The target is a BadM/Rrf2 family transcriptional regulator from the Terrabacteria group.

Target sequence: MSYSLAYYQGIGVVILTAVKVERGIYDYVPSRQISEMLAIPLPTTVKILQTLNRAGILETKEGSKGGVRLAKHPDEITLLDVFTAIEADRPLFRMEYPSDLTGPIAQEAGRNVTLALHRSEQAMRDSLAAVTISSLYPREPQTEPDQD

Starting antibody Fv, with its heavy chain (HC) and light chain (LC) each numbered sequentially: VH: QVQLVESGGGVVRPGRSLRLSCAASGFDFDIHGMNWVRQAPGKGLEWVAYISTHFTTTYYRDSVKGRFTISRDDSKNTLYLQMNSLRTEDTAVYYCARQDLGTDPDFPAVPGLEVWGLGTTVTVSS VL: DIVMTQSPLSLSVTPGEPASISCRSSQSVLDMLGETYLDWYLQKPGHSPQLLIYLVSNRHSGVPDRFSGSGSGTEYTLKISRVEAEDVGVYYCMQSVLPRRTFGQGTKLEIK

Every structure and binding effect described here is computed; none has been measured.

Problem: At a best estimate, does valine in place of HC Phe55 strengthen, weaken or preserve binding?

Solution: It weakens predicted binding. In CDR-H2, the phenylalanine rests against target Leu70, Lys72 and His73. The mutant cannot be placed reliably on the target, perhaps because valine is too short to span that patch. The starting design remains the template, the best design so far, from which each mutant is made.

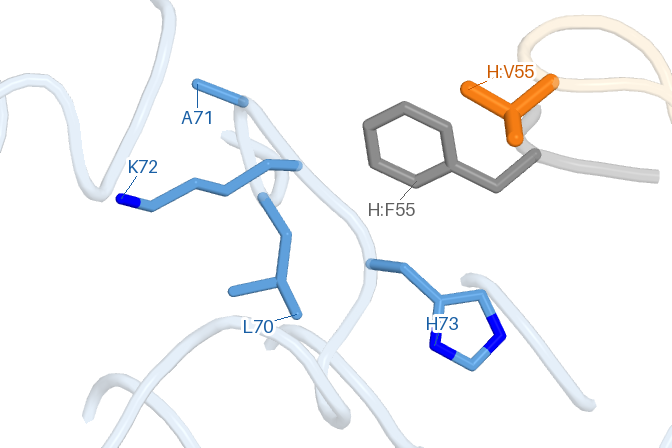
Valine (orange) in place of HC Phe55 (gray), with target Leu70, Lys72 and His73 (blue). Throughout, dashed lines are the polar contacts of just the one model drawn; the text counts only contacts that most of the models share.

Problem: Should aspartate in place of HC Thr53 go into an affinity-maturation round?

Solution: No; it is predicted to undermine binding. This CDR-H2 threonine has no lasting contact, and the mutant's placement is uncertain, so contacts offer no explanation. Repulsion from nearby target Asp27 is one possibility.

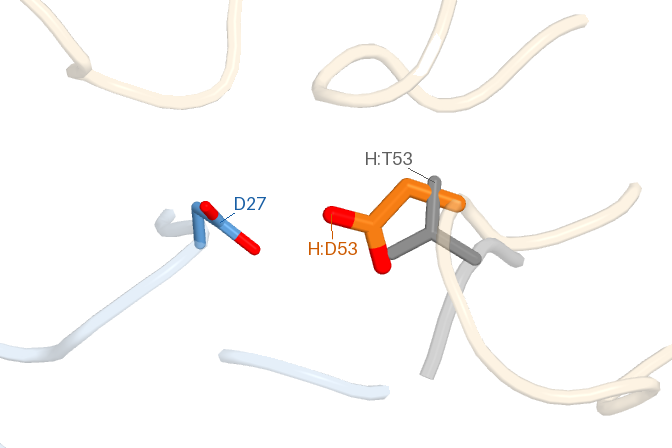
Aspartate in place of HC Thr53, overlaid on the template's pose near target Asp27.

Problem: With glutamate in place of HC His54 and glutamine in place of LC Arg101, would binding suffer?

Solution: Yes, predicted binding would suffer. The CDR-H2 histidine lies against target Val21 and Arg69 and hydrogen-bonds to the Leu70 backbone, while the CDR-L3 arginine only grazes target Arg23. No dependable bound structure emerges for the mutant. Losing the histidine may matter more, but neither substitution is tested alone.

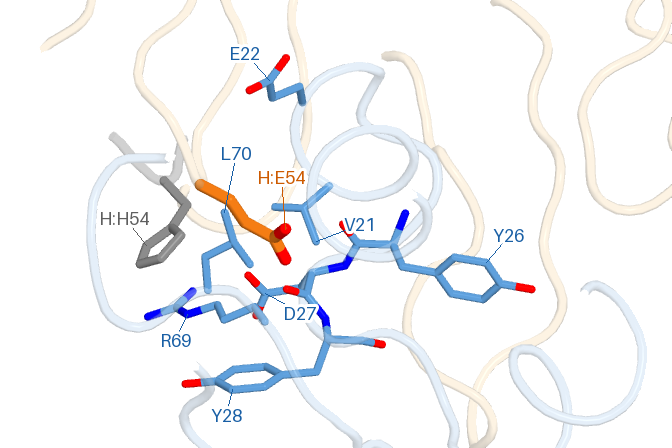
Glutamate in place of HC His54, overlaid on the template's pose near target Val21, Arg69 and Leu70.

Problem: In which direction does lysine in place of HC Thr58 push binding?

Solution: Upward, in the prediction. The CDR-H2 threonine has no regular partner, whereas lysine forms a salt bridge with target Asp146 and, through its backbone, a hydrogen bond to target Gln142. The charge pairing probably helps, as may another that appears between LC Glu35 and target Lys20. This mutant becomes the template.

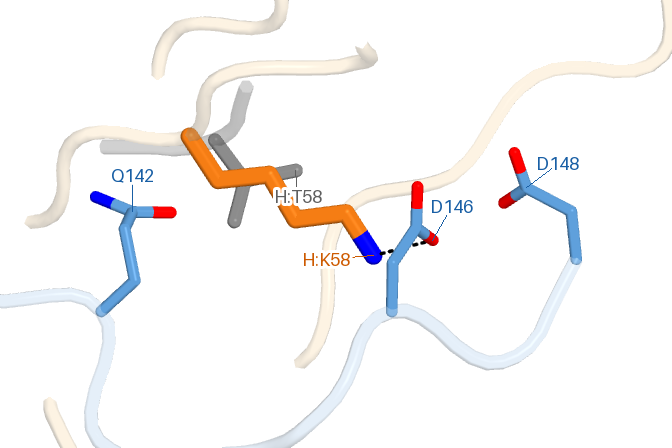
Lysine in place of HC Thr58, with target Gln142, Asp146 and Asp148.

Problem: Is tryptophan in place of LC Pro99 predicted to strengthen or weaken binding?

Solution: Neither; predicted binding stays about the same. The CDR-L3 proline already meets target Arg139 and Glu140. Tryptophan also reaches target Pro138 and hydrogen-bonds to Glu140, but LC Arg100 stops packing against that glutamate, possibly offsetting the gain. The template keeps proline.

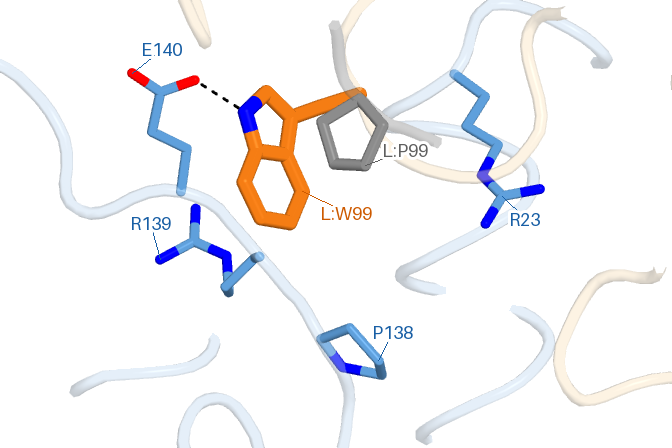
Tryptophan in place of LC Pro99, with target Pro138, Arg139 and Glu140.

Problem: What is your estimate for isoleucine in place of HC Phe55 together with tyrosine in place of LC Met32?

Solution: Predicted binding weakens greatly. In the template, the phenylalanine covers target Leu70, Lys72, His73 and Pro74, while the CDR-L1 methionine brushes target Ile15 and Tyr137. The mutant finds no convincing fit. The two effects cannot be separated, though the earlier valine result also suggests that a branched aliphatic side chain replaces this ring poorly.

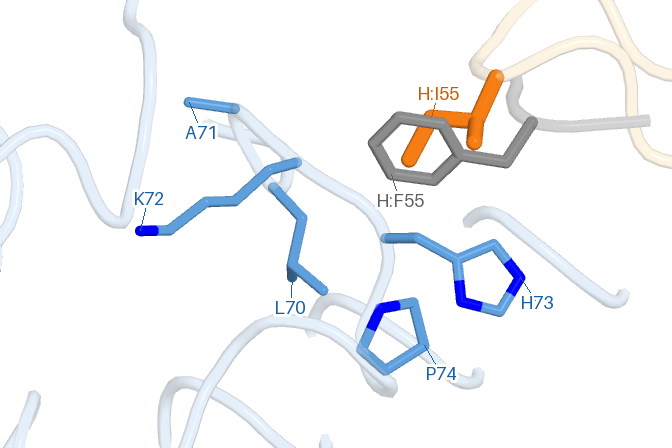
Isoleucine in place of HC Phe55, with target Leu70 through Pro74.

Problem: Does phenylalanine in place of LC Leu33 belong in an affinity-maturation round?

Solution: Yes; it is predicted to boost binding greatly. From CDR-L1, leucine engages only target Leu16. Phenylalanine keeps that contact and adds target Ile15, Val19, Lys20 and Leu38. Its broad ring probably shields more of this helical, largely hydrophobic patch from water. This mutant is the new template.

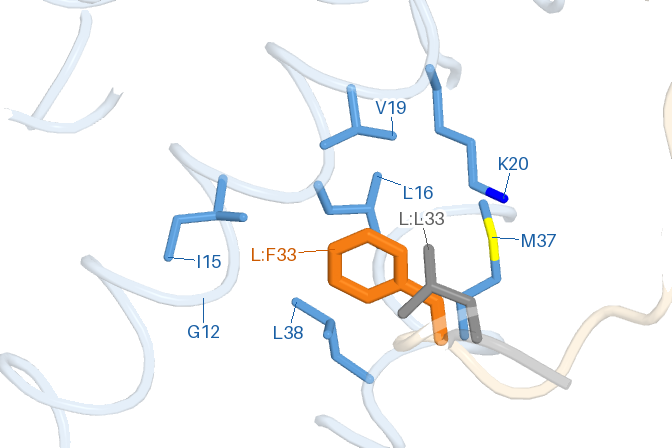
Phenylalanine in place of LC Leu33, with target Ile15, Leu16, Val19, Lys20 and Leu38.

Problem: With alanine in place of HC Gly33 and serine in place of HC Val110, would binding suffer?

Solution: No, predicted binding would improve. Neither original residue holds a contact. The CDR-H1 alanine just reaches target Gly24, and the CDR-H3 serine skims target Ile25. The benefit may be indirect: HC Gln99 now hydrogen-bonds to the backbone of target Arg23 and Gly24, and HC Pro111 settles against target Ile25. Both substitutions enter the template, their separate contributions unknown.

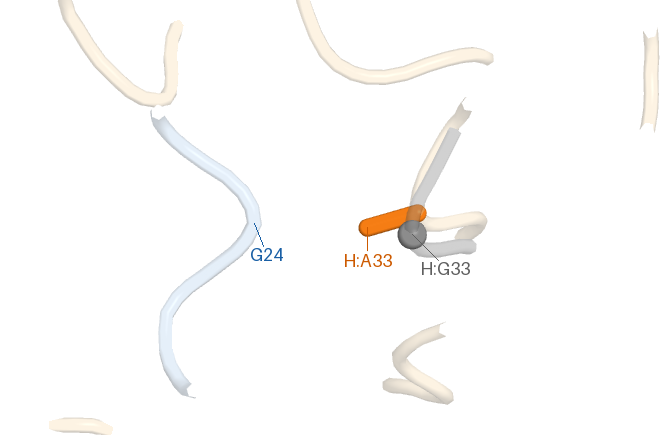
Alanine in place of HC Gly33, with target Gly24.

Problem: Which way does binding move with serine in place of LC Phe33 and tryptophan in place of LC Ser96?

Solution: Sharply downward, as modelled. The new serine hydrogen-bonds to target Lys20 and touches Met37, but gives up the ring's hydrophobic contacts. In CDR-L3, tryptophan meets target Ile25, while that position's backbone hydrogen bond to target Arg23 disappears. Uncovering the hydrophobic patch is a plausible cause, though the added bulk could contribute too.

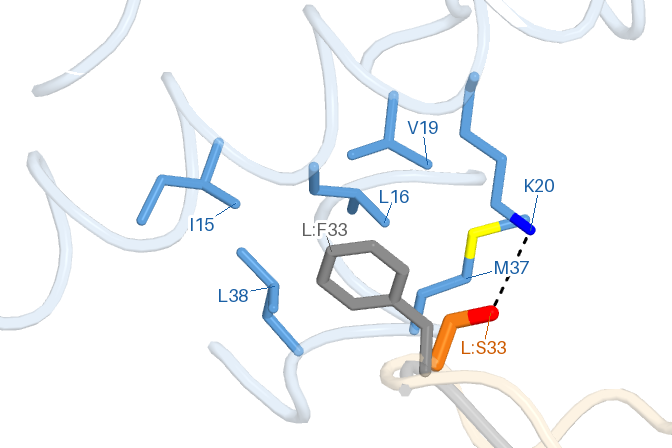
Serine in place of LC Phe33, with target Leu16, Lys20, Met37 and Leu38.

Problem: Is methionine in place of HC Asp100, with glutamine in place of HC Asp106, predicted to strengthen or weaken binding?

Solution: Neither; predicted binding is much the same, and the template stands. Both sites lie in CDR-H3. Methionine, like the aspartate it replaces, only grazes target Gly24 and Ile25. Glutamine loses the salt bridge to target Arg32, suggesting that this bridge is dispensable, unless methionine compensates.

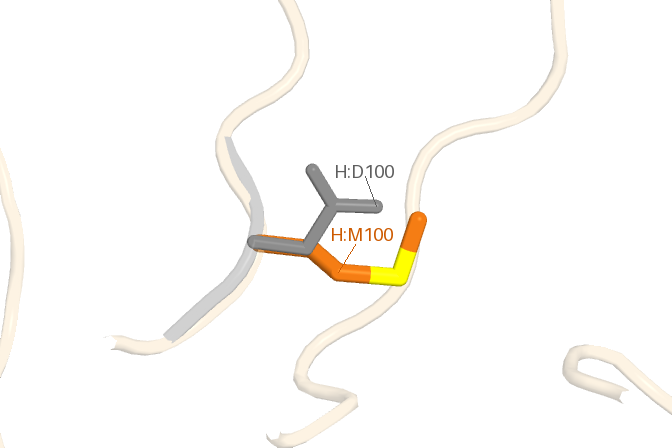
Methionine in place of HC Asp100, with no target residue near enough to draw.

Problem: Would you estimate that leucine in place of HC Ala109 strengthens, weakens or preserves binding?

Solution: It weakens it, by the computed estimate. Either CDR-H3 side chain sits against target Tyr26. Although some contacts appear elsewhere, hydrogen bonds from HC Gln99 to target Gly24 and from LC Ser96 to target Arg23 vanish, as does the packing of HC Pro111 against target Ile25. The larger leucine may displace its neighbours.

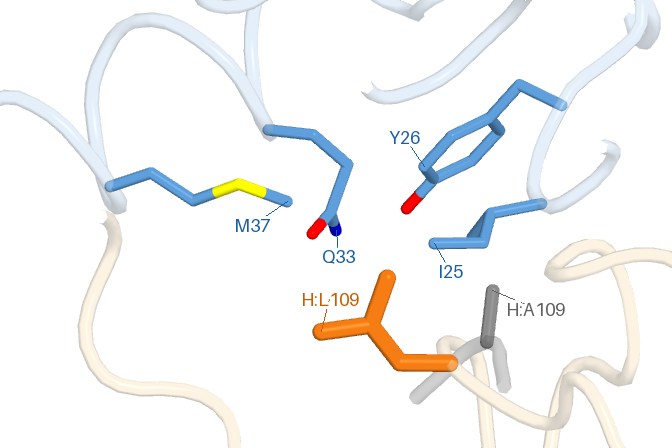
Leucine in place of HC Ala109, with target Ile25 and Tyr26.

Problem: Should alanine in place of HC Asp100 go into an affinity-maturation round?

Solution: It is optional; predicted binding seems unaffected. Both residues make only glancing contact with target Gly24 and Ile25, so the charge here appears to matter little. The template retains aspartate.

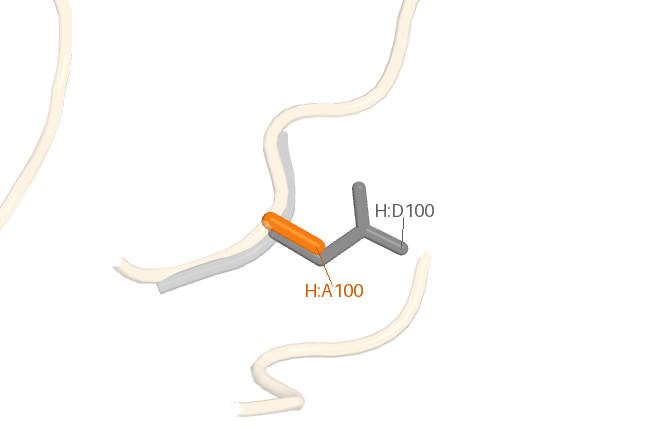
Alanine in place of HC Asp100, with no target residue within drawing range.

Problem: If tyrosine were put in place of HC Pro111, would binding suffer?

Solution: Yes, it is expected to. Tyrosine preserves this CDR-H3 position's contact with target Ile25, but LC Ser96 loses its backbone hydrogen bond to target Arg23, and new packing elsewhere apparently fails to compensate. Compact, rigid proline may shape the loop better.

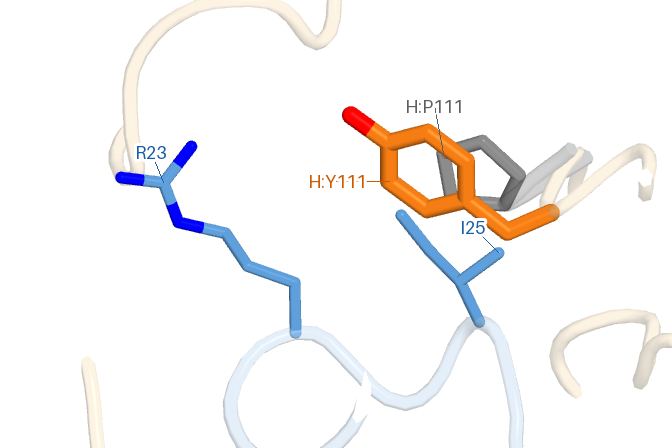
Tyrosine in place of HC Pro111, with target Arg23 and Ile25.

Problem: In which direction do isoleucine in place of HC Lys58 and proline in place of HC Ala109 push binding?

Solution: Downward, by prediction. Isoleucine keeps the backbone hydrogen bond to target Gln142 but has no charge to pair with target Asp146. The new proline touches target Ile25 as well as Tyr26, while HC Pro105 loses its hold on target Pro30 and Gln33. The missing salt bridge, a reshaped CDR-H3 or both could be responsible.

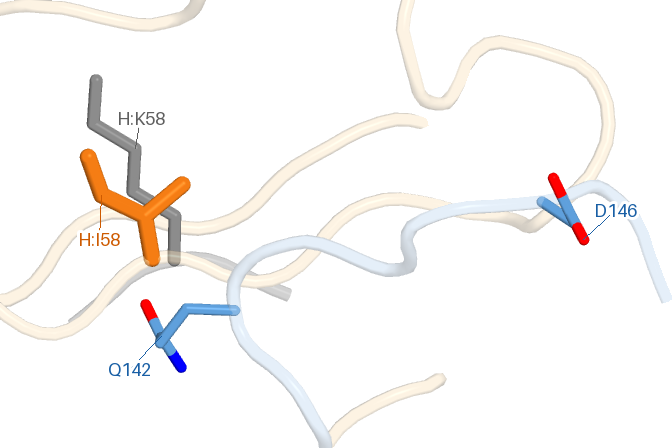
Isoleucine in place of HC Lys58, with target Gln142 and Asp146.

Problem: Is glutamate in place of HC Thr103 predicted to strengthen or weaken binding?

Solution: Neither; predicted binding holds roughly level, so the template is unchanged. The CDR-H3 threonine brushes target Ser64 and Lys65, and glutamate forms a salt bridge with that lysine. The cost of stripping water from both charges may cancel the benefit.

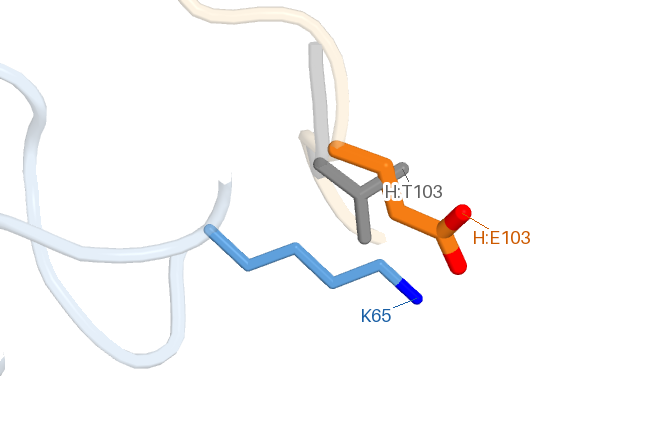
Glutamate in place of HC Thr103, with target Lys65.

The best design overall, predicted to bind far better than the start, has alanine in place of HC Gly33, lysine in place of HC Thr58, serine in place of HC Val110 and phenylalanine in place of LC Leu33.

Its sequence: VH: QVQLVESGGGVVRPGRSLRLSCAASGFDFDIHAMNWVRQAPGKGLEWVAYISTHFTTKYYRDSVKGRFTISRDDSKNTLYLQMNSLRTEDTAVYYCARQDLGTDPDFPASPGLEVWGLGTTVTVSS VL: DIVMTQSPLSLSVTPGEPASISCRSSQSVLDMFGETYLDWYLQKPGHSPQLLIYLVSNRHSGVPDRFSGSGSGTEYTLKISRVEAEDVGVYYCMQSVLPRRTFGQGTKLEIK

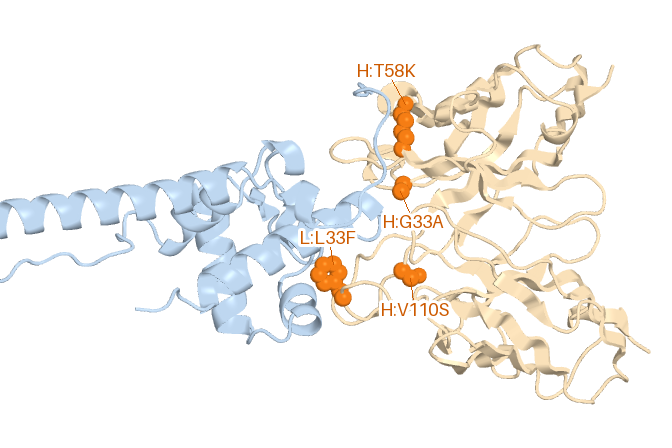
The final complex, with the target pale blue, the binder pale orange and the substituted side chains as orange spheres.

Against this target, the predictions favor two aromatic anchors: LC Phe33 on the hydrophobic patch around target Leu16, and HC Phe55, beside HC His54, on the stretch from target Leu70 to His73. They also favor a positive side chain at HC position 58, facing target Asp146. Around target Arg23 to Tyr26, they prefer compact residues (HC Ala109, HC Pro111, and HC Ala33 with HC Ser110 as a pair), along with intact hydrogen bonds from HC Gln99 and LC Ser96.

The predictions argue against shrinking either anchor, adding bulk at HC positions 109 or 111, and placing an acidic residue at HC position 53 or possibly 54. HC positions 100, 103 and 106 and LC position 99 tolerate the substitutions tried, but even an added salt bridge or hydrogen bond there brings no predicted gain.